# A nanobody against a MobA/MobL family protein

A phenylalanine on a target helix marks the site examined here, with acidic residues and a partly hydrophobic helical face nearby. The target is a gammaproteobacterial MobA/MobL family protein, possibly one domain of it, and the binder is a 122-residue nanobody. All structures and binding effects are computed, and none is measured.

Target sequence: MTMVHIATKAISRKSGQSAVASAAYRAGDVLDDAKYGKTHDYSKKSGVMSSDIVLPFSLKALGVSVDRETLWNTAEAAETRSDSRVAREWLINLPYELDEYDRHQLAINFAQKLCDDMDVIADVCIHRPVMKLPFDPNVPPNSKYLREGEENPDPRNFHAHILVTTRAPIVGPNKTLAFDPKLKTPFEWSNKKRK

Starting binder: QVQLAESGGGLVQAGGSLRLSCAASGRTSDIYIMGWFRQAPGKERDFVAGINLNTGRTYYADSVKGRFTITRDNYKNTLYLQMDSLKPEDTAVYYCKGLTFDWATFKNDDVWGQGTLVTVSS

Predicted structure:
Amino acid sequence: MTMVHIATKAISRKSGQSAVASAAYRAGDVLDDAKYGKTHDYSKKSGVMSSDIVLPFSLKALGVSVDRETLWNTAEAAETRSDSRVAREWLINLPYELDEYDRHQLAINFAQKLCDDMDVIADVCIHRPVMKLPFDPNVPPNSKYLREGEENPDPRNFHAHILVTTRAPIVGPNKTLAFDPKLKTPFEWSNKKRK
Amino acid sequence: QVQLAESGGGLVQAGGSLRLSCAASGRTSDIYIMGWFRQAPGKERDFVAGINLNTGRTYYADSVKGRFTITRDNYKNTLYLQMDSLKPEDTAVYYCKGLTFDWATFKNDDVWGQGTLVTVSS
């Protein structure tokens, strides 16, 4: 069985990144971004097999639920600095030898452990490689064909993009999601969870 | 394998107190969350209280908040539930639960104890 490899990177306002936009892109979703007053529409994105919000058991046990738009707008609203790291992405490869169900379970189980260890919420999006037809100079450029010199991705390259909050979730009024204004999840000790 | 054993149940008068214990044995390092659930006759198991063993964060069902306290003793691998201001509605079999994660297989697993009966008389 193919070994699982894990990588991580921050999603930072300093780089011009919006967590709402980043989440919409990975999920192939349409999300309204309250901070920037616009809609991010990635509904035409190919290769998104599934998308799921995973809560730590502390919130699940209390009956909290949250959708993707609310999650990331709430996370953005909890940050006041122009250089804040609003989210962190974990990227894991998923063994191509597994079927879709088992790849999904692997990604969800990892995300659940991550949420509980780090006290964060995860947005899990599973992608398959999207293959295009070979370049054809007789066909005008379009989304179905490779451009000249472009190559397809590896057909075995299934990945989960796991976007996690950088602040601990708490239960606000009426079982609503809020984030701890005083404490971010420790960035450095979480690196010990990578494989 | 992980094994959980509850103790401390019994009969108590309304307004009284009781302390439950849950001793963990076996591969206890795989447990990252522990909690208490209860089941009254003819009802489903309901969440009572939980603790994340990595962060120390505790969480409680609304029906017990302010009356019950979950604590742990890491040295003894033991979880406690202090139950104060008990009501007849608290009568149930109380179960200890642990959540485990296997880094080799990425599998989660739930482990349950056998349960301990708490009866609160009016």
């Amino acid at each position: 069985m193919t070994m699982v490899h894990i990588a991580t990177k921050a999603i930072s306002r300093k780089s011009g990144q919006s967590a709402v936009a980043s989440a919409a892109y990975r999920a192939g979703d349409v999300l309204d971004d309250a901070k920037y007053g616009k809609t991010h529409d990635y509904s035409k994105k190919s290769g998104v097999m599934s998308s799921d919000i995973v809560l730590p058991f502390s919130l699940k046990a209390l009956g909290v639920s949250v959708d993707r738009e609310t999650l990331w707008n709430t996370a953005e609203a909890a940050e006041t600095r122009s250089d804040s790291r609003v989210a962190r992405e974990w990227l894991i490869n998923l063994p191509y030898e597994l079927d879709e169900y088992d790849r999904h379970q692997l990604a969800i189980n990892f995300a659940q452990k991550l949420c509980d260890d780090m006290d964060v919420i995860a947005d899990v999006c599973i992608h398959r490689p999207v293959m295009k037809l070979p370049f054809d100079p007789n066909v005008p450029p379009n989304s179905k064909y490779l451009r000249e010199g472009e190559e397809n991705p590896d057909p075995r390259n299934f990945h989960a993009h796991i976007l996690v909050t950088t602040r601990a979730p708490i239960v606000g009024p009426n079982k609503t999601l809020a984030f701890d204004p005083k404490l971010k999840t420790p960035f450095e000790w979480s690196n010990k969870k990578r494989k | 394998q992980v094994q959980l054993a509850e103790s401390g149940g019994g009969l108590v008068q309304a307004g009284g107190s009781l302390r439950l214990s849950c001793a963990a044995s076996g591969r206890t390092s795989d447990i990252y969350i522990m909690g208490w659930f209860r089941q009254a006759p003819g009802k489903e198991r309901d969440f009572v209280a939980g603790i994340n063993l990595n962060t120390g964060r505790t969480y409680y069902a609304d029906s017990v908040k302010g009356r019950f306290t979950i604590t742990r003793d890491n040295y003894k691998n033991t979880l406690y539930l202090q139950m104060d201001s008990l009501k007849p509605e608290d009568t149930a079999v109380y179960y200890c639960k642990g959540l485990t994660f296997d880094w080799a297989t990425f599998k989660n697993d739930d482990v349950w104890g056998q349960g301990t009966l708490v009866t609160v008389s009016s």

Numbering runs sequentially along each chain, without an antibody scheme. Initially, the binder's CDR1 and CDR2 meet target F57, D116 and neighboring residues, while CDR3 lies mainly against target N109, F110 and K113.

## 1. F106L

Binder F106, in CDR3, packs against target V4, L106 and F110, and its backbone hydrogen-bonds to N109. With leucine here, predicted affinity falls. The backbone bond survives, but of the three packing partners only target L106 remains, and binder F101 and W103 also lose F110. Leucine probably cannot span this hydrophobic patch.

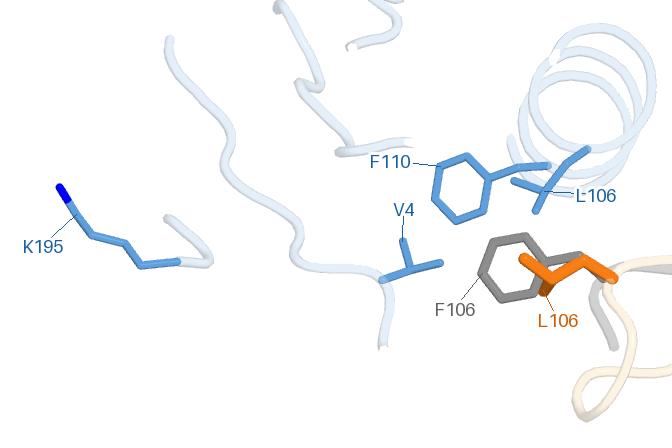
F106L beside target V4, L106 and F110, with the old side chain gray, the new one orange and target residues blue. Dashes in these pictures mark polar contacts in a single prediction; some don't hold up in repeat predictions, and the text doesn't count them.

## 2. I33L

In CDR1, I33 rests against target F57 and D116. The leucine candidate is far inferior by the score and has no reliably modelled binding pose. Since the two side chains are isomers, branching may matter more here than greasiness alone.

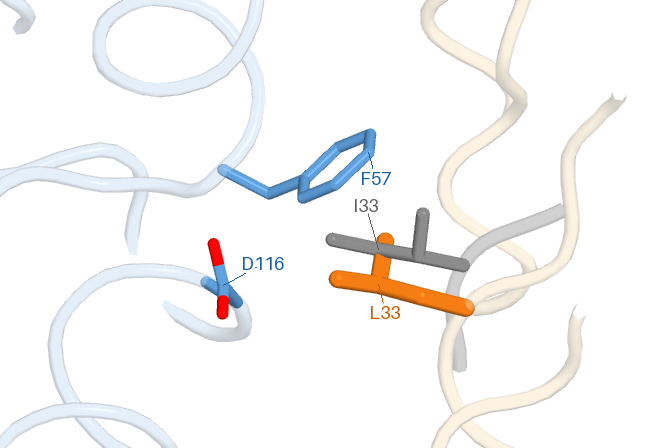
I33L with target F57 and D116.

## 3. L99M

L99 of CDR3 contacts target F57. Predicted affinity is essentially unchanged by methionine, and the swap is not kept. M99 still meets F57, although binder Y59 no longer does. Either aliphatic side chain seems adequate against this ring.

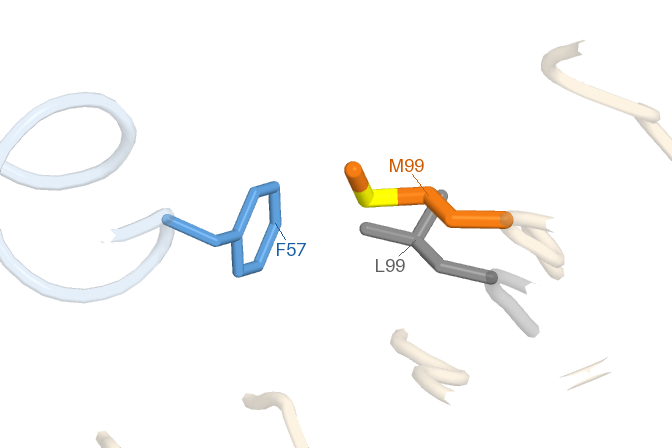
L99M with target F57.

## 4. F106R

Arginine replaces the CDR3 phenylalanine that covers target V4, L106 and F110. Predicted affinity falls sharply. No dependable pose emerges, plausibly because a charged group is costly to bury among these nonpolar side chains.

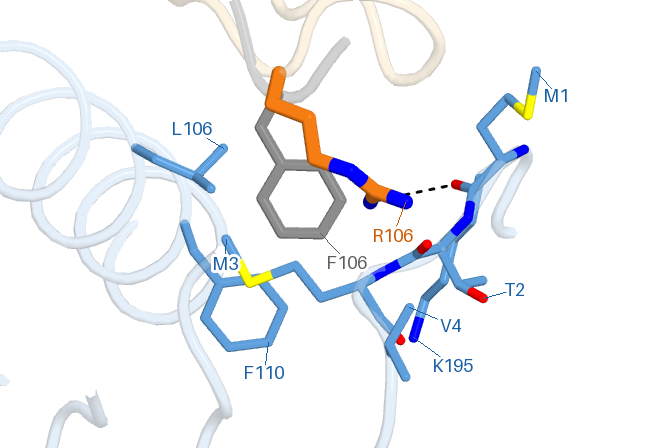
F106R near target V4, L106, F110 and K195.

## 5. Y59S

Binder Y59, in CDR2, lies against target F57 and S58. The serine candidate is inferior by the score. It keeps only S58, suggesting that a short side chain leaves useful surface uncovered.

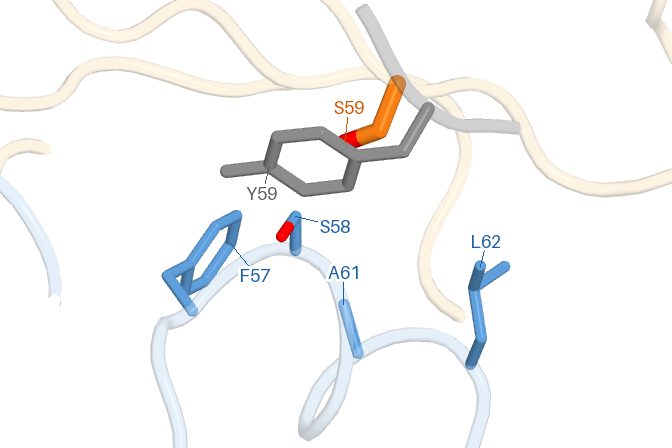
Y59S with target F57, S58, A61 and L62.

## 6. A104V

A104 sits in CDR3 without a lasting target contact. By the score, valine is on a par with alanine, which stays. V104 also makes no consistent contact, so its extra carbons probably have nothing to cover.

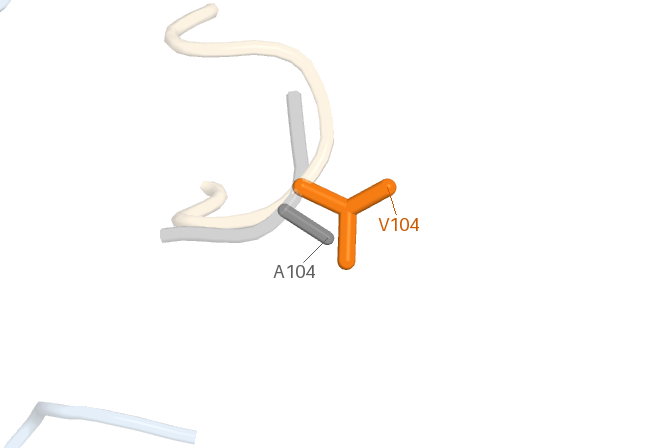
A104V, with no target residue near enough to draw.

## 7. L53G

L53, in CDR2, has no persistent partner on the target. Predicted affinity rises with glycine, and this becomes the best design so far. G53 makes no steady contact either, but binder N54 gains a hydrogen bond to the target D117 backbone. Binder Y59 trades target F57 for L59 and L62, while binder I33 loses D116. Glycine's backbone freedom may let the loop settle more favorably.

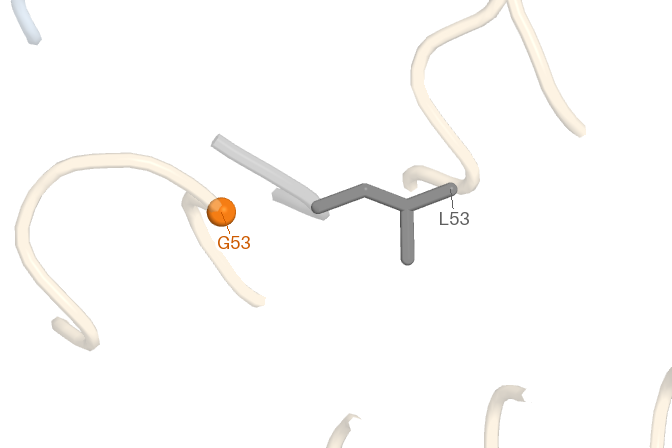
L53G, with no target residue within drawing range.

## 8. I51N

I51 of CDR2 only grazes target S58. Its swap to asparagine is far inferior by the score. N51 holds no target contact, and the gains of binder N54 and Y59 from candidate 7 disappear, although I33 recovers target D116. This position commonly faces a nanobody's core, so a polar group may unsettle the loop from beneath.

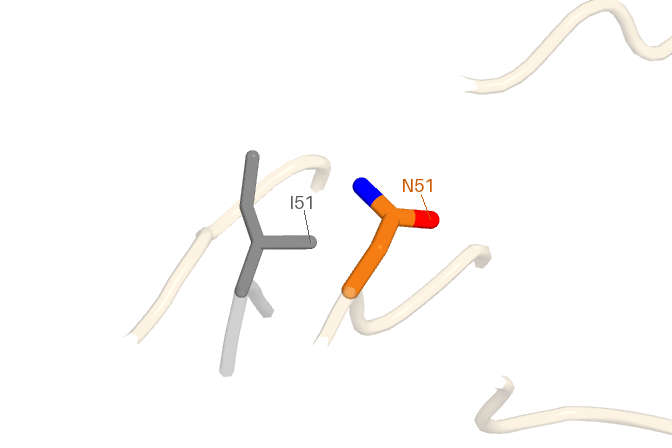
I51N, with no target residue close enough to show.

## 9. N52Y

The binder's CDR2 residue N52 hydrogen-bonds to the target D116 backbone and lies against D119. Tyrosine brings a steep fall in predicted affinity. The pose becomes uncertain, perhaps because the bulky ring neither fits nor reproduces the amide's short-range bond.

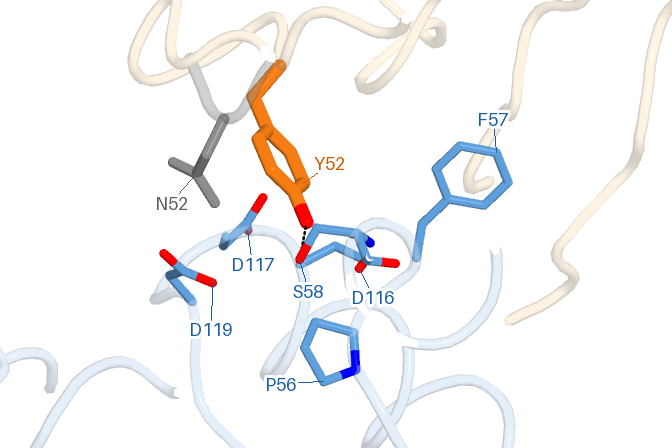
N52Y among target F57, D116, D117 and D119.

## 10. M34V

In the best design so far, CDR1 residue M34 touches target F57 and D116. Valine is superior by the score and is carried forward with G53. V34 keeps only F57, but binder L99 now reaches D116, and binder Y59 gains target V171 and a hydrogen bond to the P169 backbone. The shorter side chain may let neighboring residues approach more closely.

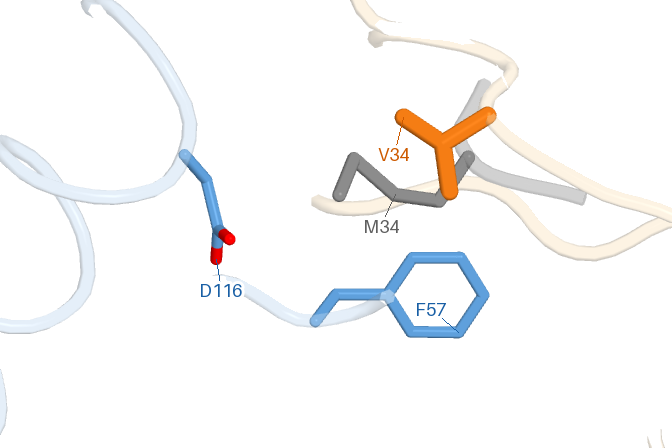
M34V with target F57 and D116.

## 11. G50M, T105R and F106Y

G50 of CDR2 brushes target F57 and S58, while T105 of CDR3 has no stable contact. Binder F106 now touches target R194 as well as its original partners. With all three swaps, predicted affinity falls a long way.

M50 packs against F57 and S58, R105 finds no partner, and Y106 retains all but R194. Binder N54 gains packing against D117, but V34 loses F57 and Y59 loses P169 and V171. Methionine might crowd the region around F57, though no single swap can be blamed.

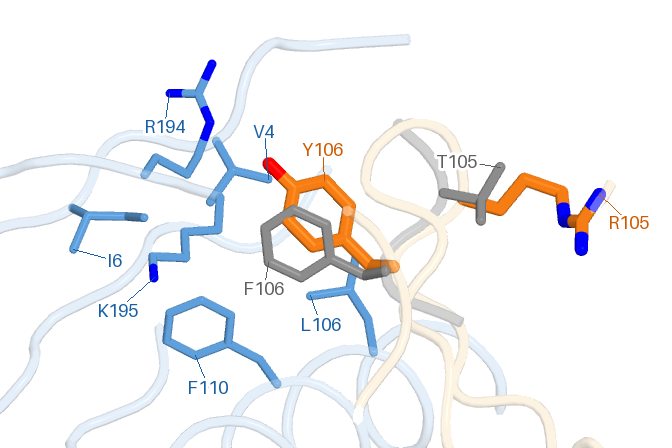
F106Y and T105R near target V4, L106, F110 and R194.

## 12. R57N

Binder R57, in CDR2, forms salt bridges with target D119 and D180. Predicted affinity holds about level with asparagine, and arginine is retained. N57 offers just a hydrogen bond to D119, so the salt bridges apparently add little, as is common for charge pairs exposed to water.

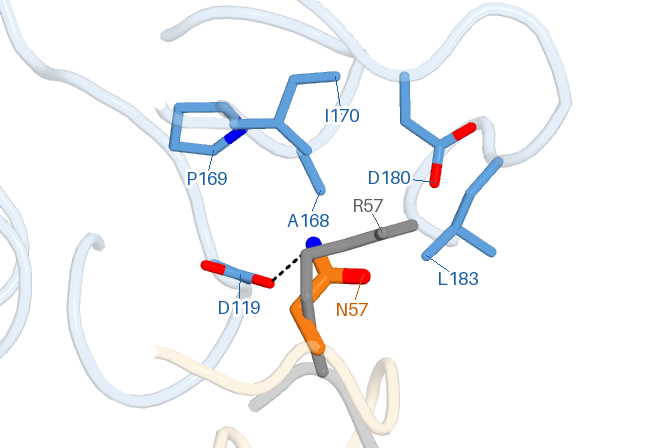
R57N near target D119 and D180.

## 13. T105D

T105, in CDR3, lacks a steady target partner. Aspartate proves inferior by the score. D105 also stays out of contact, while binder T55 gains target P186 and binder W103 loses target W189. These shifts do not clearly explain the decline.

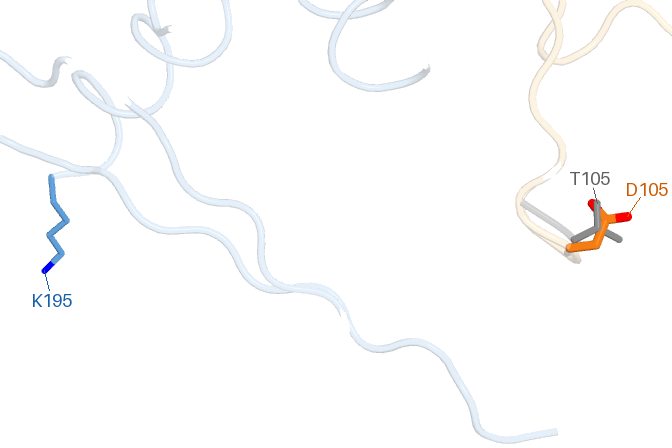
T105D near target K195.

## 14. V34A, N54Y and R57G

In CDR1, V34 contacts target F57. In CDR2, N54 bonds to the target D117 backbone and R57 pairs with D119 and D180. Predicted affinity rises, and all three swaps enter the best design so far.

A34 keeps F57, and G57 only skims D119. Y54 packs against target M118, P186 and F187 and hydrogen-bonds to the F187 backbone. Binder Y59 loses target L62 and V171, and binder W103 loses target W189. Covering a new hydrophobic patch may outweigh these losses, but the swaps' contributions cannot be separated.

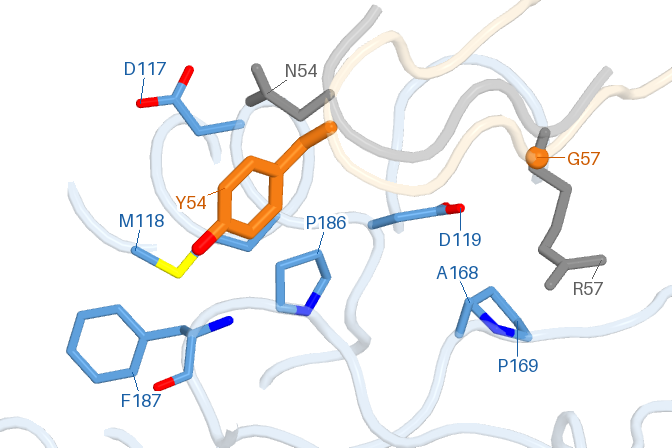
N54Y and R57G with target M118, D119, P186 and F187.

## 15. T55H, F106W and N108L

T55 of CDR2 hydrogen-bonds to target D119 and touches T185. In CDR3, F106 covers its hydrophobic patch and N108 bonds to the target N109 backbone. This candidate is far inferior by the score and yields no trustworthy pose. Crowding or lost hydrogen bonds could be responsible, and the individual effects are unresolved.

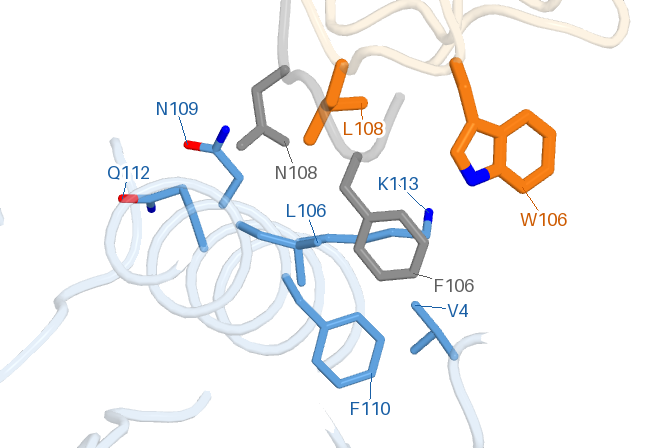
F106W and N108L laid onto the earlier design's pose, near target V4, L106, N109 and F110.

## The resulting design

Candidate 14 is the best overall, carrying M34A, L53G, N54Y and R57G. Its predicted affinity is far above that of the start, and its interface is modelled with confidence.

Final binder: QVQLAESGGGLVQAGGSLRLSCAASGRTSDIYIAGWFRQAPGKERDFVAGINGYTGGTYYADSVKGRFTITRDNYKNTLYLQMDSLKPEDTAVYYCKGLTFDWATFKNDDVWGQGTLVTVSS

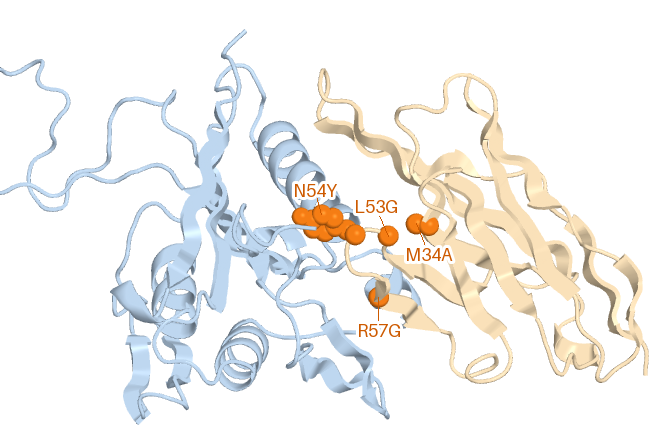
The final complex, target pale blue and binder pale orange, with side chains that differ from the start as orange spheres.

## What the predictions favor

The predictions favor nonpolar cover for two main regions. Target F57 is met by binder A34, F37, L99 and K97, with methionine tolerated at 99. The face bearing target F110 takes binder F101, W103 and F106, and phenylalanine is the best residue tried at 106.

Compact polar side chains at binder 52, 55 and 108 supply hydrogen bonds to target D116, D119 and N109, respectively. Binder Y59 combines packing with hydrogen bonding, as does Y54 at target M118, P186 and F187, though Y54 is assessed only alongside other swaps. Small residues suit binder 34 and 53, and the salt bridges from binder 57 appear dispensable.

In the binder, the predictions argue against leucine at 33, asparagine at 51, tyrosine at 52, serine at 59, aspartate at 105, and leucine or arginine at 106.